# Side-chain replacements at the interface between a designed minibinder and a DUF2007 domain-containing protein

The most distinctive residue of this site was a glutamate in a loop of the target, which drew in more polar and charged binder side chains than any other residue. The target was a DUF2007 domain-containing protein from a Gammaproteobacteria bacterium, and the binder was a 93-residue helical minibinder. Every structure and every effect on binding described here came from a prediction model, not from a laboratory test.

Target sequence: MFSRIAYSTDIAEFVLMTALLRDHGIEVLDMMRAGHVSIAGVDHGFYVQVPESQMIKARRWLTDSEFSHCVITEKTG

Starting binder sequence: DEEEEIERIREELEELLARLIAISSFLFHRGGHFSPEEVEEAYRDFANIFDILDRLEPVAEELSPDVFFEYFEVSVAADYLYRRFLRRIRRAR

Structure prediction before any mutation:
């Protein structure tokens, strides 16, 4: 199961975050699969989605990078 | 042949992304305090990356839309980091 851990309206940030996480062995949904429904809108950005089991590690890597401003702490409620 | 060429290009794009991640980490940790040698090295790295991307563009475009999109992703990532690099050296006066 995949969860959203980061968001950006800049495709370059999405590509770099994805590459950073994959470089550390974290699975990330590619943009074509992850953003299929979200990209249909005009103002949609790019969600970084990782397996639930890797969420904590992934958030930590992004927080310790220049992309910390992209990290989301989603409240389910 | 064509499948071998696609795999070769994908490997090159993957290597460029790894280099860009290393550059991103470097920019993040330096906080805008670069020596002249570090600035020159960064310019050379980016120049080399852009030269490779320029070479790959027509080949990726000819092979398939999927490969060209992969090329496009790396290209925009490189532009993003280069623009951030330029902004940071301009601040470090």
């Amino acid at each position: 199961m995949f969860s959203r851990i980061a968001y950006s309206t800049d495709i370059a940030e999405f590509v770099l975050m994805t590459a950073l996480l994959r470089d550390h062995g974290i699975e990330v949904l590619d943009m074509m699969r992850a953003g299929h429904v979200s990209i249909a809108g005009v103002d949609h950005g790019f969600y970084v989605q990782v397996p639930e089991s890797q969420m904590i590690k992934a958030r930590r890597w992004l927080t310790d990078s220049e992309f910390s401003h992209c990290v989301i702490t989603e409240k389910t409620g | 042949d064509e499948e071998e060429e696609i795999e070769r290009i994908r490997e090159e794009l993957e290597e460029l992304l790894a280099r860009l991640i290393a550059i991103s980490s470097f920019l993040f940790h330096r906080g805008g305090h670069f020596s002249p040698e570090e600035v020159e090295e960064a310019y050379r790295d980016f120049a080399n990356i852009f030269d490779i991307l320029d070479r790959l563009e027509p080949v990726a475009e000819e092979l398939s839309p999927d490969v060209f999109f992969e090329y496009f992703e790396v290209s925009v990532a490189a532009d993003y980091l280069y623009r951030r690099f330029l902004r940071r050296i301009r601040r470090a006066r």

That glutamate was target Glu66. In the starting model, binder Ser24 hydrogen-bonded to it, Arg84 and Arg88 formed salt bridges with it, and Phe28 lay against it. The rest of the interface was largely nonpolar: binder helices 1 and 3 covered target Val15, Leu16, Ala19 and Leu20, and binder Tyr80 hydrogen-bonded to target Glu13. Each mutant below was compared with the parent, meaning the best design up to that point.

## F28A, D66R and V67L

Phe28, in helix 1 of the binder, rested on target Asp64, Ser65 and Glu66. Asp66 and Val67, in helix 3, had no steady contact with the target. The mutant's engagement with the target was predicted to fade, and the parent was kept. Ala28 retained only a slight contact with Glu66, while positions 66 and 67 stayed clear of the target. The smaller side chain probably gave up useful contact, although the three replacements were not separated.

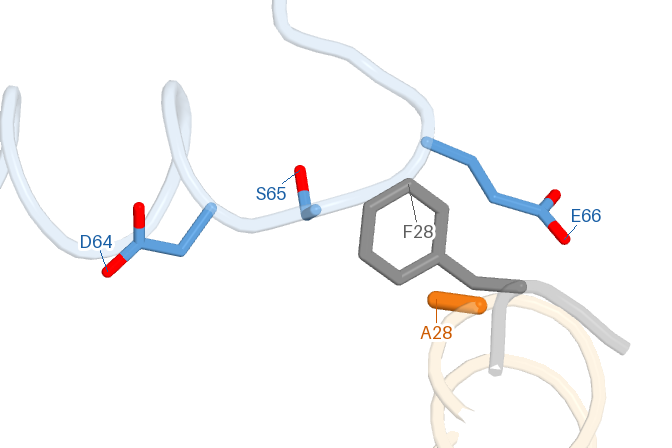
Close-up of F28A, with the old side chain in gray, the new one in orange and target residues Asp64, Ser65 and Glu66 in blue. Only one of the repeated predictions is pictured each time, with dashes for its possible hydrogen bonds; some don't hold up in repeat predictions, and the text doesn't count them.

## F28R, F69Y and L81Q

Phe28 again covered Asp64, Ser65 and Glu66. In helix 3, Phe69 lay against target Met31 and Leu81 against target Leu16. Put simply, these replacements were expected to make the binder stick to the target less tightly, and the parent stood. The Arg28 side chain hydrogen-bonded to the backbone of Asp64 and Ser65, but its contact with Glu66 was gone. Tyr69 only grazed Ile11, and Gln81 still met Leu16. Elsewhere, Tyr80 lost Asp10 and Arg88 lost its salt bridge with Glu66. Polar glutamine was probably a poorer partner for Leu16 than leucine had been.

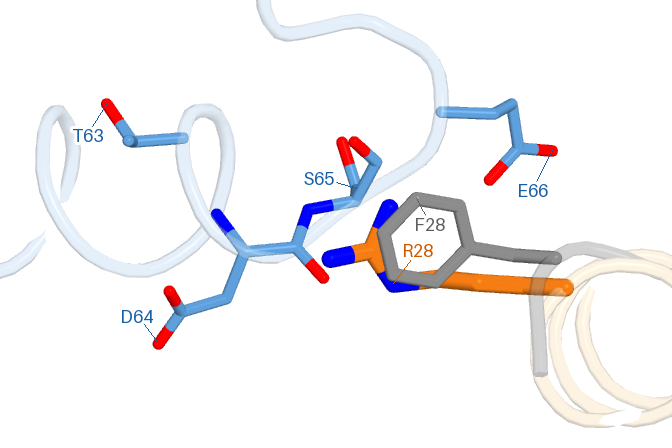
Close-up of F28R beside target residues Thr63, Asp64, Ser65 and Glu66.

## F69V, A77V and L81M

All three positions lie in helix 3. Phe69 touched target Met31, Ala77 sat on Val15 and Leu16, and Leu81 met Leu16. The consequence for complex formation with the target was a large predicted loss, so the parent was retained. The model did not settle on a reliable placement, and no new contacts could be read. All the side chains involved were nonpolar, so a change in size, such as the added bulk of Val77, was a more likely cause than a change in polarity.

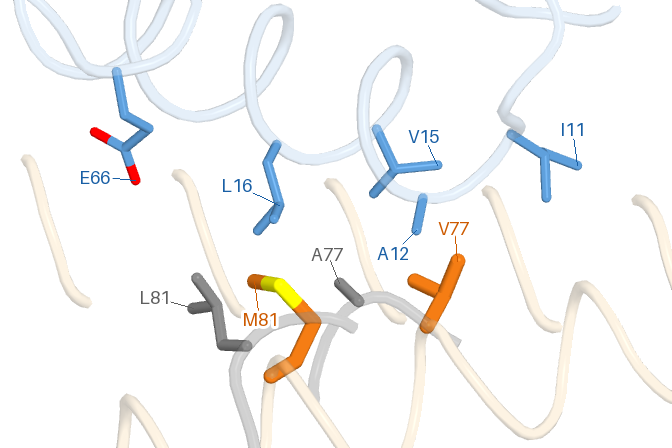
Close-up of A77V and L81M beside target residues Ile11, Ala12, Val15, Leu16 and Glu66.

## L17I, I21F, E73A and V76Y

In helix 1, Leu17 met target Ala19, and Ile21 covered Leu16, Ala19 and Leu20. In helix 3, Glu73 lay along Val15 and Val76 against Ala12. The mutant's engagement with the target was predicted to fade severely, and the parent remained in place. Its binding pose was too uncertain to assign contacts. The larger aromatic rings at positions 21 and 76 may have been hard to accommodate, but the combination left their separate effects unresolved.

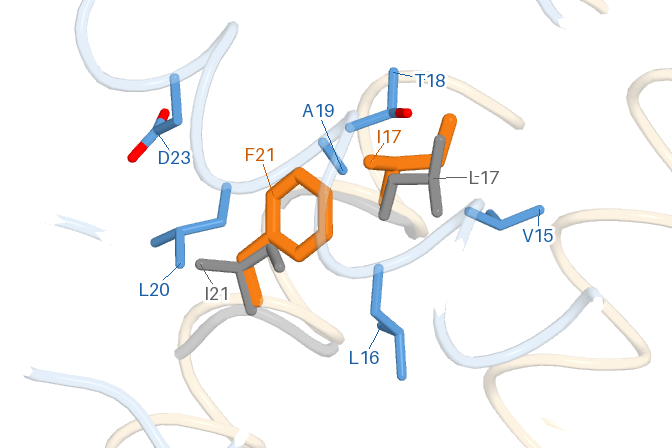
Close-up of L17I and I21F, laid onto the parent's pose, beside target residues Val15, Leu16, Thr18, Ala19, Leu20 and Asp23.

## L17H, F28I and F69M

Leu17 contacted target Ala19, Phe28 covered Asp64, Ser65 and Glu66, and Phe69 touched Met31. Put simply, the model expected this binder to stick to the target far less tightly, and the parent was not replaced. No dependable new contacts emerged. Histidine is more polar than leucine and probably suited the nonpolar surface at Ala19 less well, while the other two replacements removed aromatic rings.

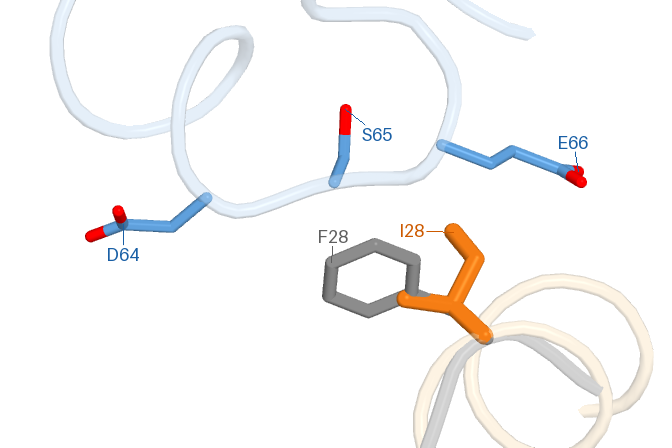
Close-up of F28I, laid onto the parent's pose, beside target residues Asp64, Ser65 and Glu66.

## I21Y, F28H and V76L

Ile21 covered target Leu16, Ala19 and Leu20, Phe28 met Asp64, Ser65 and Glu66, and Val76 lay on Ala12. The consequence for complex formation was again a large predicted loss, and the parent was kept. With the complex poorly defined, the new contacts remained unknown. Tyrosine is bulkier and more polar than isoleucine, which may have counted against it beside this nonpolar patch.

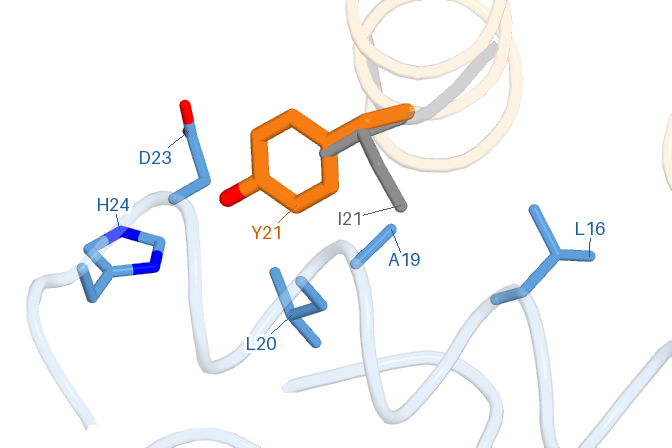
Close-up of I21Y, laid onto the parent's pose, beside target residues Leu16, Ala19, Leu20, Asp23 and His24.

## S25K, E73L, V76T and R84K

Ser25, in helix 1, had no steady contact with the target. In helix 3, Glu73 lay along target Val15, Val76 met Ala12, and Arg84 formed a salt bridge with Glu66. The mutant's engagement with the target was predicted to intensify, and all four replacements were carried forward into a new parent. Lys25 formed a salt bridge with Asp23 and a hydrogen bond with His24. Leu73 reached Ile11, Val15 and Met31, Thr76 kept Ala12, and Lys84 preserved the salt bridge with Glu66, although Arg88 lost its own. The new charge pair at Asp23 and the nonpolar Leu73 probably both suited their surroundings, but their shares could not be separated.

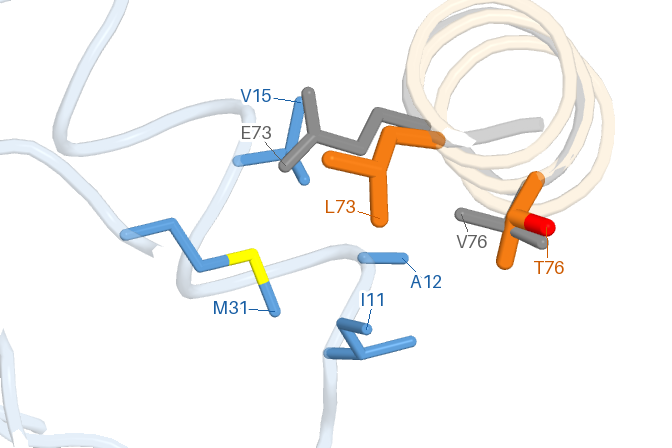
Close-up of E73L and V76T beside target residues Ile11, Ala12, Val15 and Met31.

## L17F, S24P, K25R and A77M

Leu17 touched target Ala19, Ser24 hydrogen-bonded to Glu66, Lys25 engaged Asp23 and His24, and Ala77 sat on Val15 and Leu16. Put simply, these replacements were predicted to make the binder stick to the target much less tightly, and the parent was unchanged. The modelled pose was not reliable enough to show what replaced the old contacts. Arg25 kept the positive charge, so charge at that position did not explain the result. The extra bulk of Phe17 and Met77 was a possible cause.

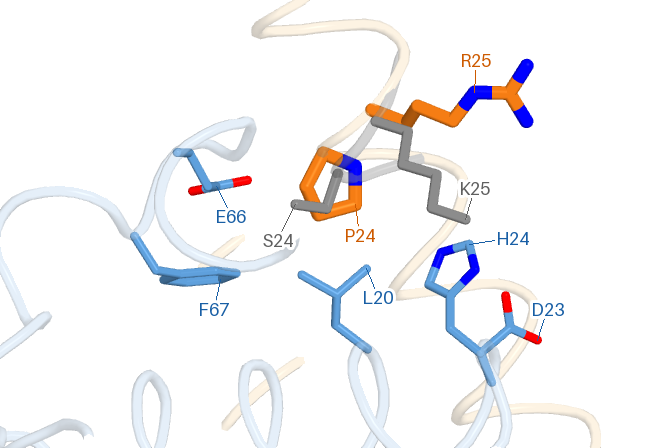
Close-up of S24P and K25R, laid onto the parent's pose, beside target residues Leu20, Asp23, His24, Glu66 and Phe67.

## L20M, I21V, F28M and Y80V

Leu20 made only marginal contact with target Leu16, while Ile21 covered Leu16, Ala19 and Leu20. Phe28 lay on Asp64, Ser65 and Glu66. Tyr80, in helix 3, met Asp10, Ala12, Glu13 and Leu16 and hydrogen-bonded to Glu13. The consequence for complex formation was a large predicted loss, and the parent continued unchanged. The new arrangement was not resolved with confidence. Valine has neither the ring nor the hydroxyl of tyrosine, so Y80V probably removed important contacts, though three other replacements accompanied it.

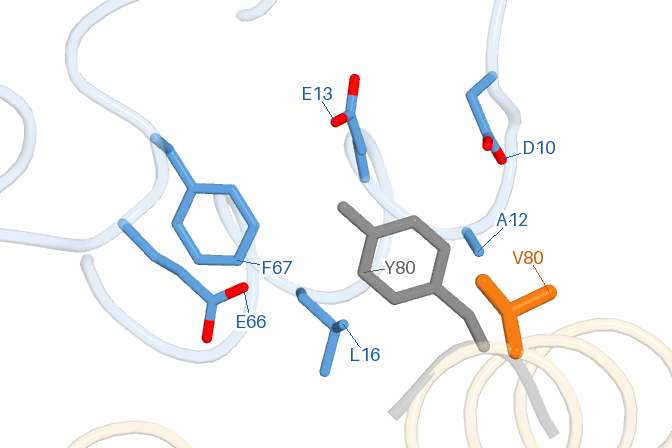
Close-up of Y80V, laid onto the parent's pose, beside target residues Asp10, Ala12, Glu13, Leu16, Glu66 and Phe67.

## F28L, F69V, L81M and K84Q

Phe28 covered target Asp64, Ser65 and Glu66, Phe69 met Met31, Leu81 met Leu16, and Lys84 formed a salt bridge with Glu66. The mutant's engagement with the target was predicted to fade severely, leaving the parent in place. No trustworthy contacts could be assigned. Glutamine carries no charge and could not have replaced the Lys84 salt bridge, a likely contributor among the four changes.

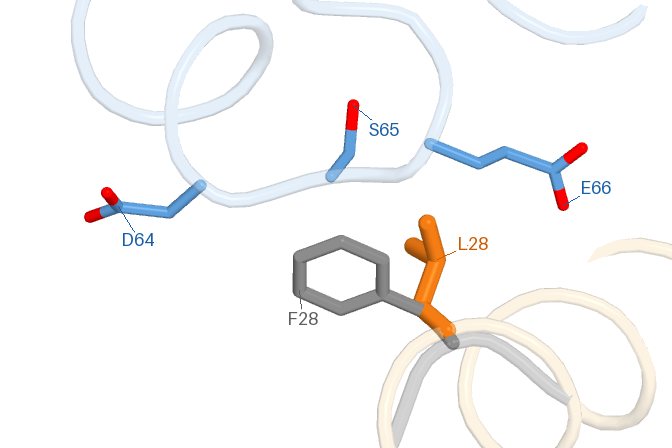
Close-up of F28L, laid onto the parent's pose, beside target residues Asp64, Ser65 and Glu66.

## I21V, L27M and F28A

All three positions lie in helix 1. Ile21 covered target Leu16, Ala19 and Leu20, Leu27 had no steady contact, and Phe28 lay on Asp64, Ser65 and Glu66. Put simply, these replacements were predicted to make the binder stick to the target more tightly, and the mutant became the new parent. Val21 kept Ala19 and Leu20, Met27 reached Glu66, and Ala28 touched Ser65 and Glu66 while its backbone hydrogen-bonded to Glu66. Lys25 also gained contact with Leu20 and Arg88 regained its salt bridge with Glu66, whereas Ser24 lost its hydrogen bond. F28A had appeared earlier in a weaker mutant, so its value probably depended on the surrounding residues.

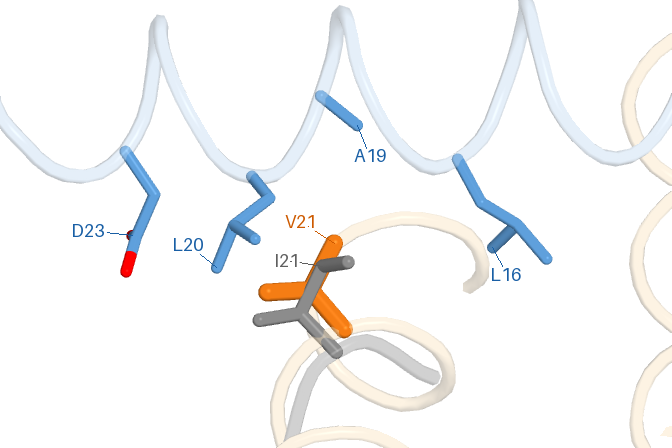
Close-up of I21V beside target residues Leu16, Ala19, Leu20 and Asp23.

## V21F, F69Y, L73V and A77K

Val21 met target Ala19 and Leu20, Phe69 now touched Met32, Leu73 covered Ile11 and Val15, and Ala77 sat on Val15 and Leu16. The consequence for complex formation was a large predicted loss, and the parent was retained. The new contacts could not be determined. Lys77 placed a charge where alanine had faced nonpolar residues, a probable but unisolated source of trouble.

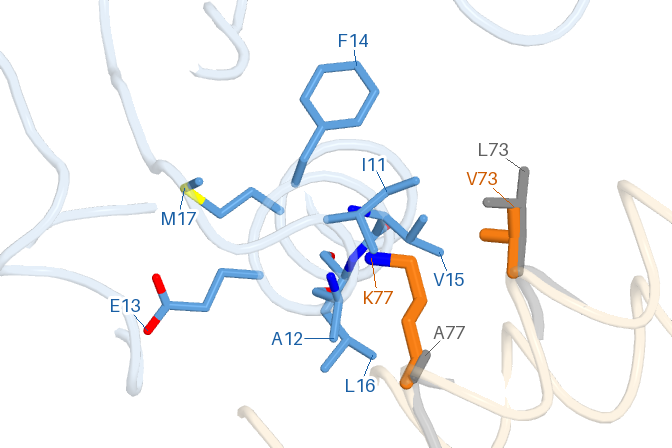
Close-up of L73V and A77K, laid onto the parent's pose, beside target residues Ile11, Ala12, Glu13, Phe14, Val15, Leu16 and Met17.

## E70Y, L81I, K84S and R88E

These four positions lie in helix 3. Glu70 formed a salt bridge with target Arg33, Leu81 met Leu16, and Lys84 and Arg88 both paired with Glu66. The mutant's engagement with the target was predicted to fade severely, and the parent stood. The interface was no longer confidently placed. The replacements removed three favorable charges, and Glu88 introduced one that would repel Glu66, which probably explained much of the loss.

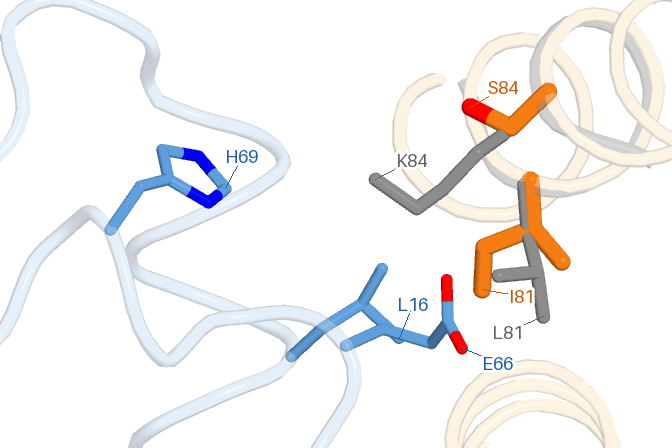
Close-up of L81I and K84S, laid onto the parent's pose, beside target residues Leu16, Glu66 and His69.

## E12A, A28P, E61K and Y82H

Ala28 touched target Ser65 and Glu66, and its backbone hydrogen-bonded to Glu66. Glu12 in helix 1, Glu61 in helix 2 and Tyr82 in helix 3 had no steady contact with the target. Put simply, the mutant was expected to stick to the target less tightly, and the parent was kept. Pro28 still met Ser65 and Glu66, but the backbone hydrogen bond disappeared. That missing bond was the only listed change at the interface and may have contributed to the loss.

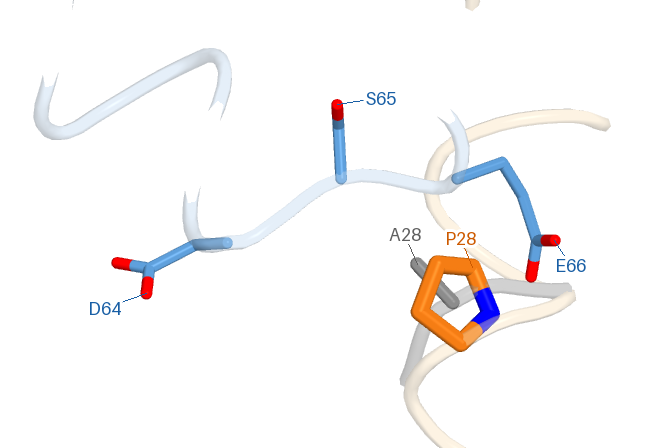
Close-up of A28P beside target residues Asp64, Ser65 and Glu66.

## R10W, A28K and Y80R

Arg10, in helix 1, lay near the like-charged target Arg33. Ala28 contacted Ser65 and Glu66, and Tyr80 engaged Asp10, Ala12, Glu13 and Leu16. The consequence for complex formation was a large predicted loss, so the parent was not replaced. Trp10 made no steady contact, and Lys28 kept only Ser65. Arg80 formed a salt bridge with Asp10 and touched Ala12, but lost Glu13 and Leu16. Leu17 also lost Ala19, and Met27 lost Glu66. One new charge pair probably did not compensate for the broader contacts of tyrosine.

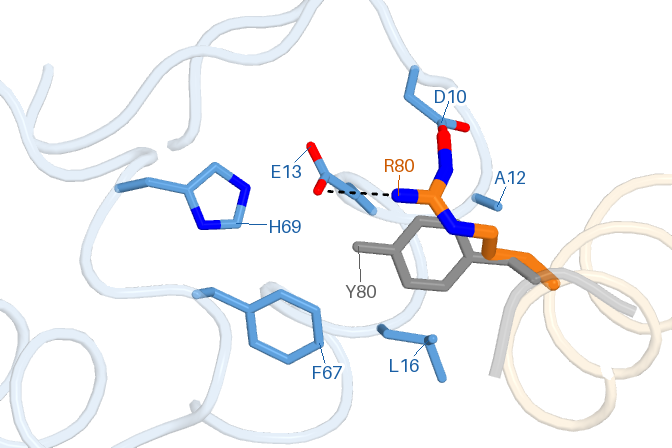
Close-up of Y80R beside target residues Asp10, Ala12, Glu13, Leu16, Phe67 and His69.

## L17E, K25S, M27P and E70R

Leu17 now covered target Val15 and Ala19. Lys25 met Leu20 and His24, with a salt bridge to Asp23, Met27 lay on Glu66, and Glu70 paired with Arg33. The mutant's engagement with the target was predicted to fade severely, and the parent remained. Its new contacts were not reliably modelled. Glu17 put a charge against a nonpolar patch, and Arg70 faced the like-charged Arg33, so electrostatics probably contributed.

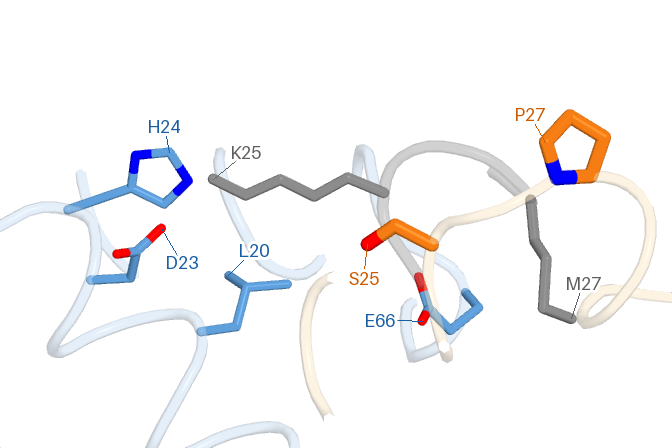
Close-up of K25S and M27P beside target residues Leu20, Asp23, His24 and Glu66.

## K25V, F69H and L81I

Lys25 engaged target Leu20, Asp23 and His24, Phe69 met Met32, and Leu81 met Leu16. Put simply, these replacements were predicted to make the binder stick to the target far less tightly, and the parent was kept. Val25 retained only a faint contact with Leu20, His69 had no steady contact, and Ile81 still met Leu16. Uncharged valine could not maintain the salt bridge with Asp23, a probable part of the loss.

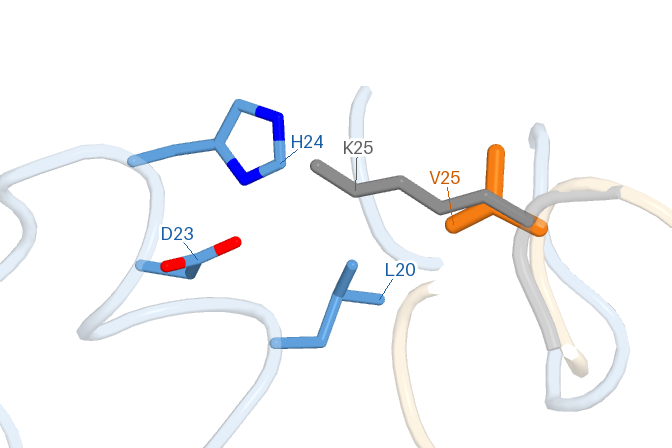
Close-up of K25V beside target residues Leu20, Asp23 and His24.

## The best design

The best predicted design was the parent established by I21V, L27M and F28A, which also carried S25K, E73L, V76T and R84K. It was predicted to bind better than the starting design, with a confidently modelled interface.

Final binder sequence: DEEEEIERIREELEELLARLVAISKFMAHRGGHFSPEEVEEAYRDFANIFDILDRLEPVAEELSPDVFFEYFLVSTAADYLYRKFLRRIRRAR

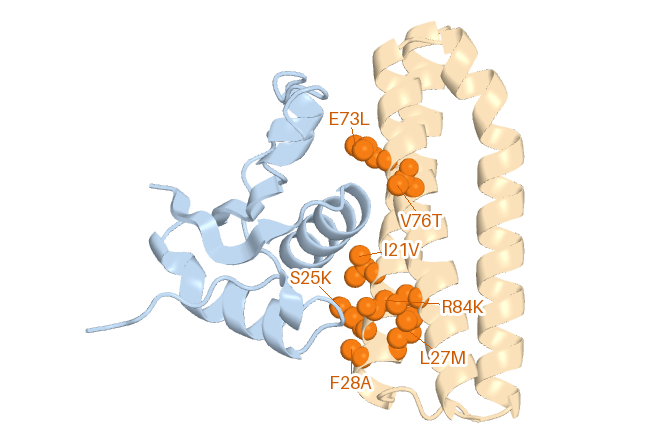
The whole final complex, with the target in pale blue, the binder in pale orange and the side chains that differ from the start shown as orange spheres.

## What this target wants from a binder

The predictions favored a nonpolar core flanked by matched charges. Against target Val15, Leu16, Ala19 and Leu20, they favored leucine at binder positions 17 and 81, valine at 21 and alanine at 77. Larger aromatic residues at 21, and valine, methionine or lysine at 77, appeared only in weaker mutants. Leucine at 73 suited Ile11 and Val15, threonine at 76 was compatible with Ala12, and phenylalanine at 69 was never improved upon.

Around this core, the predictions favored lysine at 25 for Asp23, glutamate at 70 for Arg33, and positive charges at 84 and 88 for Glu66. Tyrosine at 80 combined contact with nonpolar residues and a hydrogen bond to Glu13, and neither valine nor arginine proved a good substitute. Position 28 depended on context: alanine accompanied both a loss and a gain, while every other replacement there accompanied a loss.

The predictions advised against charge in the nonpolar core, extra bulk at 77, and like charges facing Glu66 or Arg33. Because replacements were always made in groups, these remain preferences of whole combinations, not proven effects of single residues.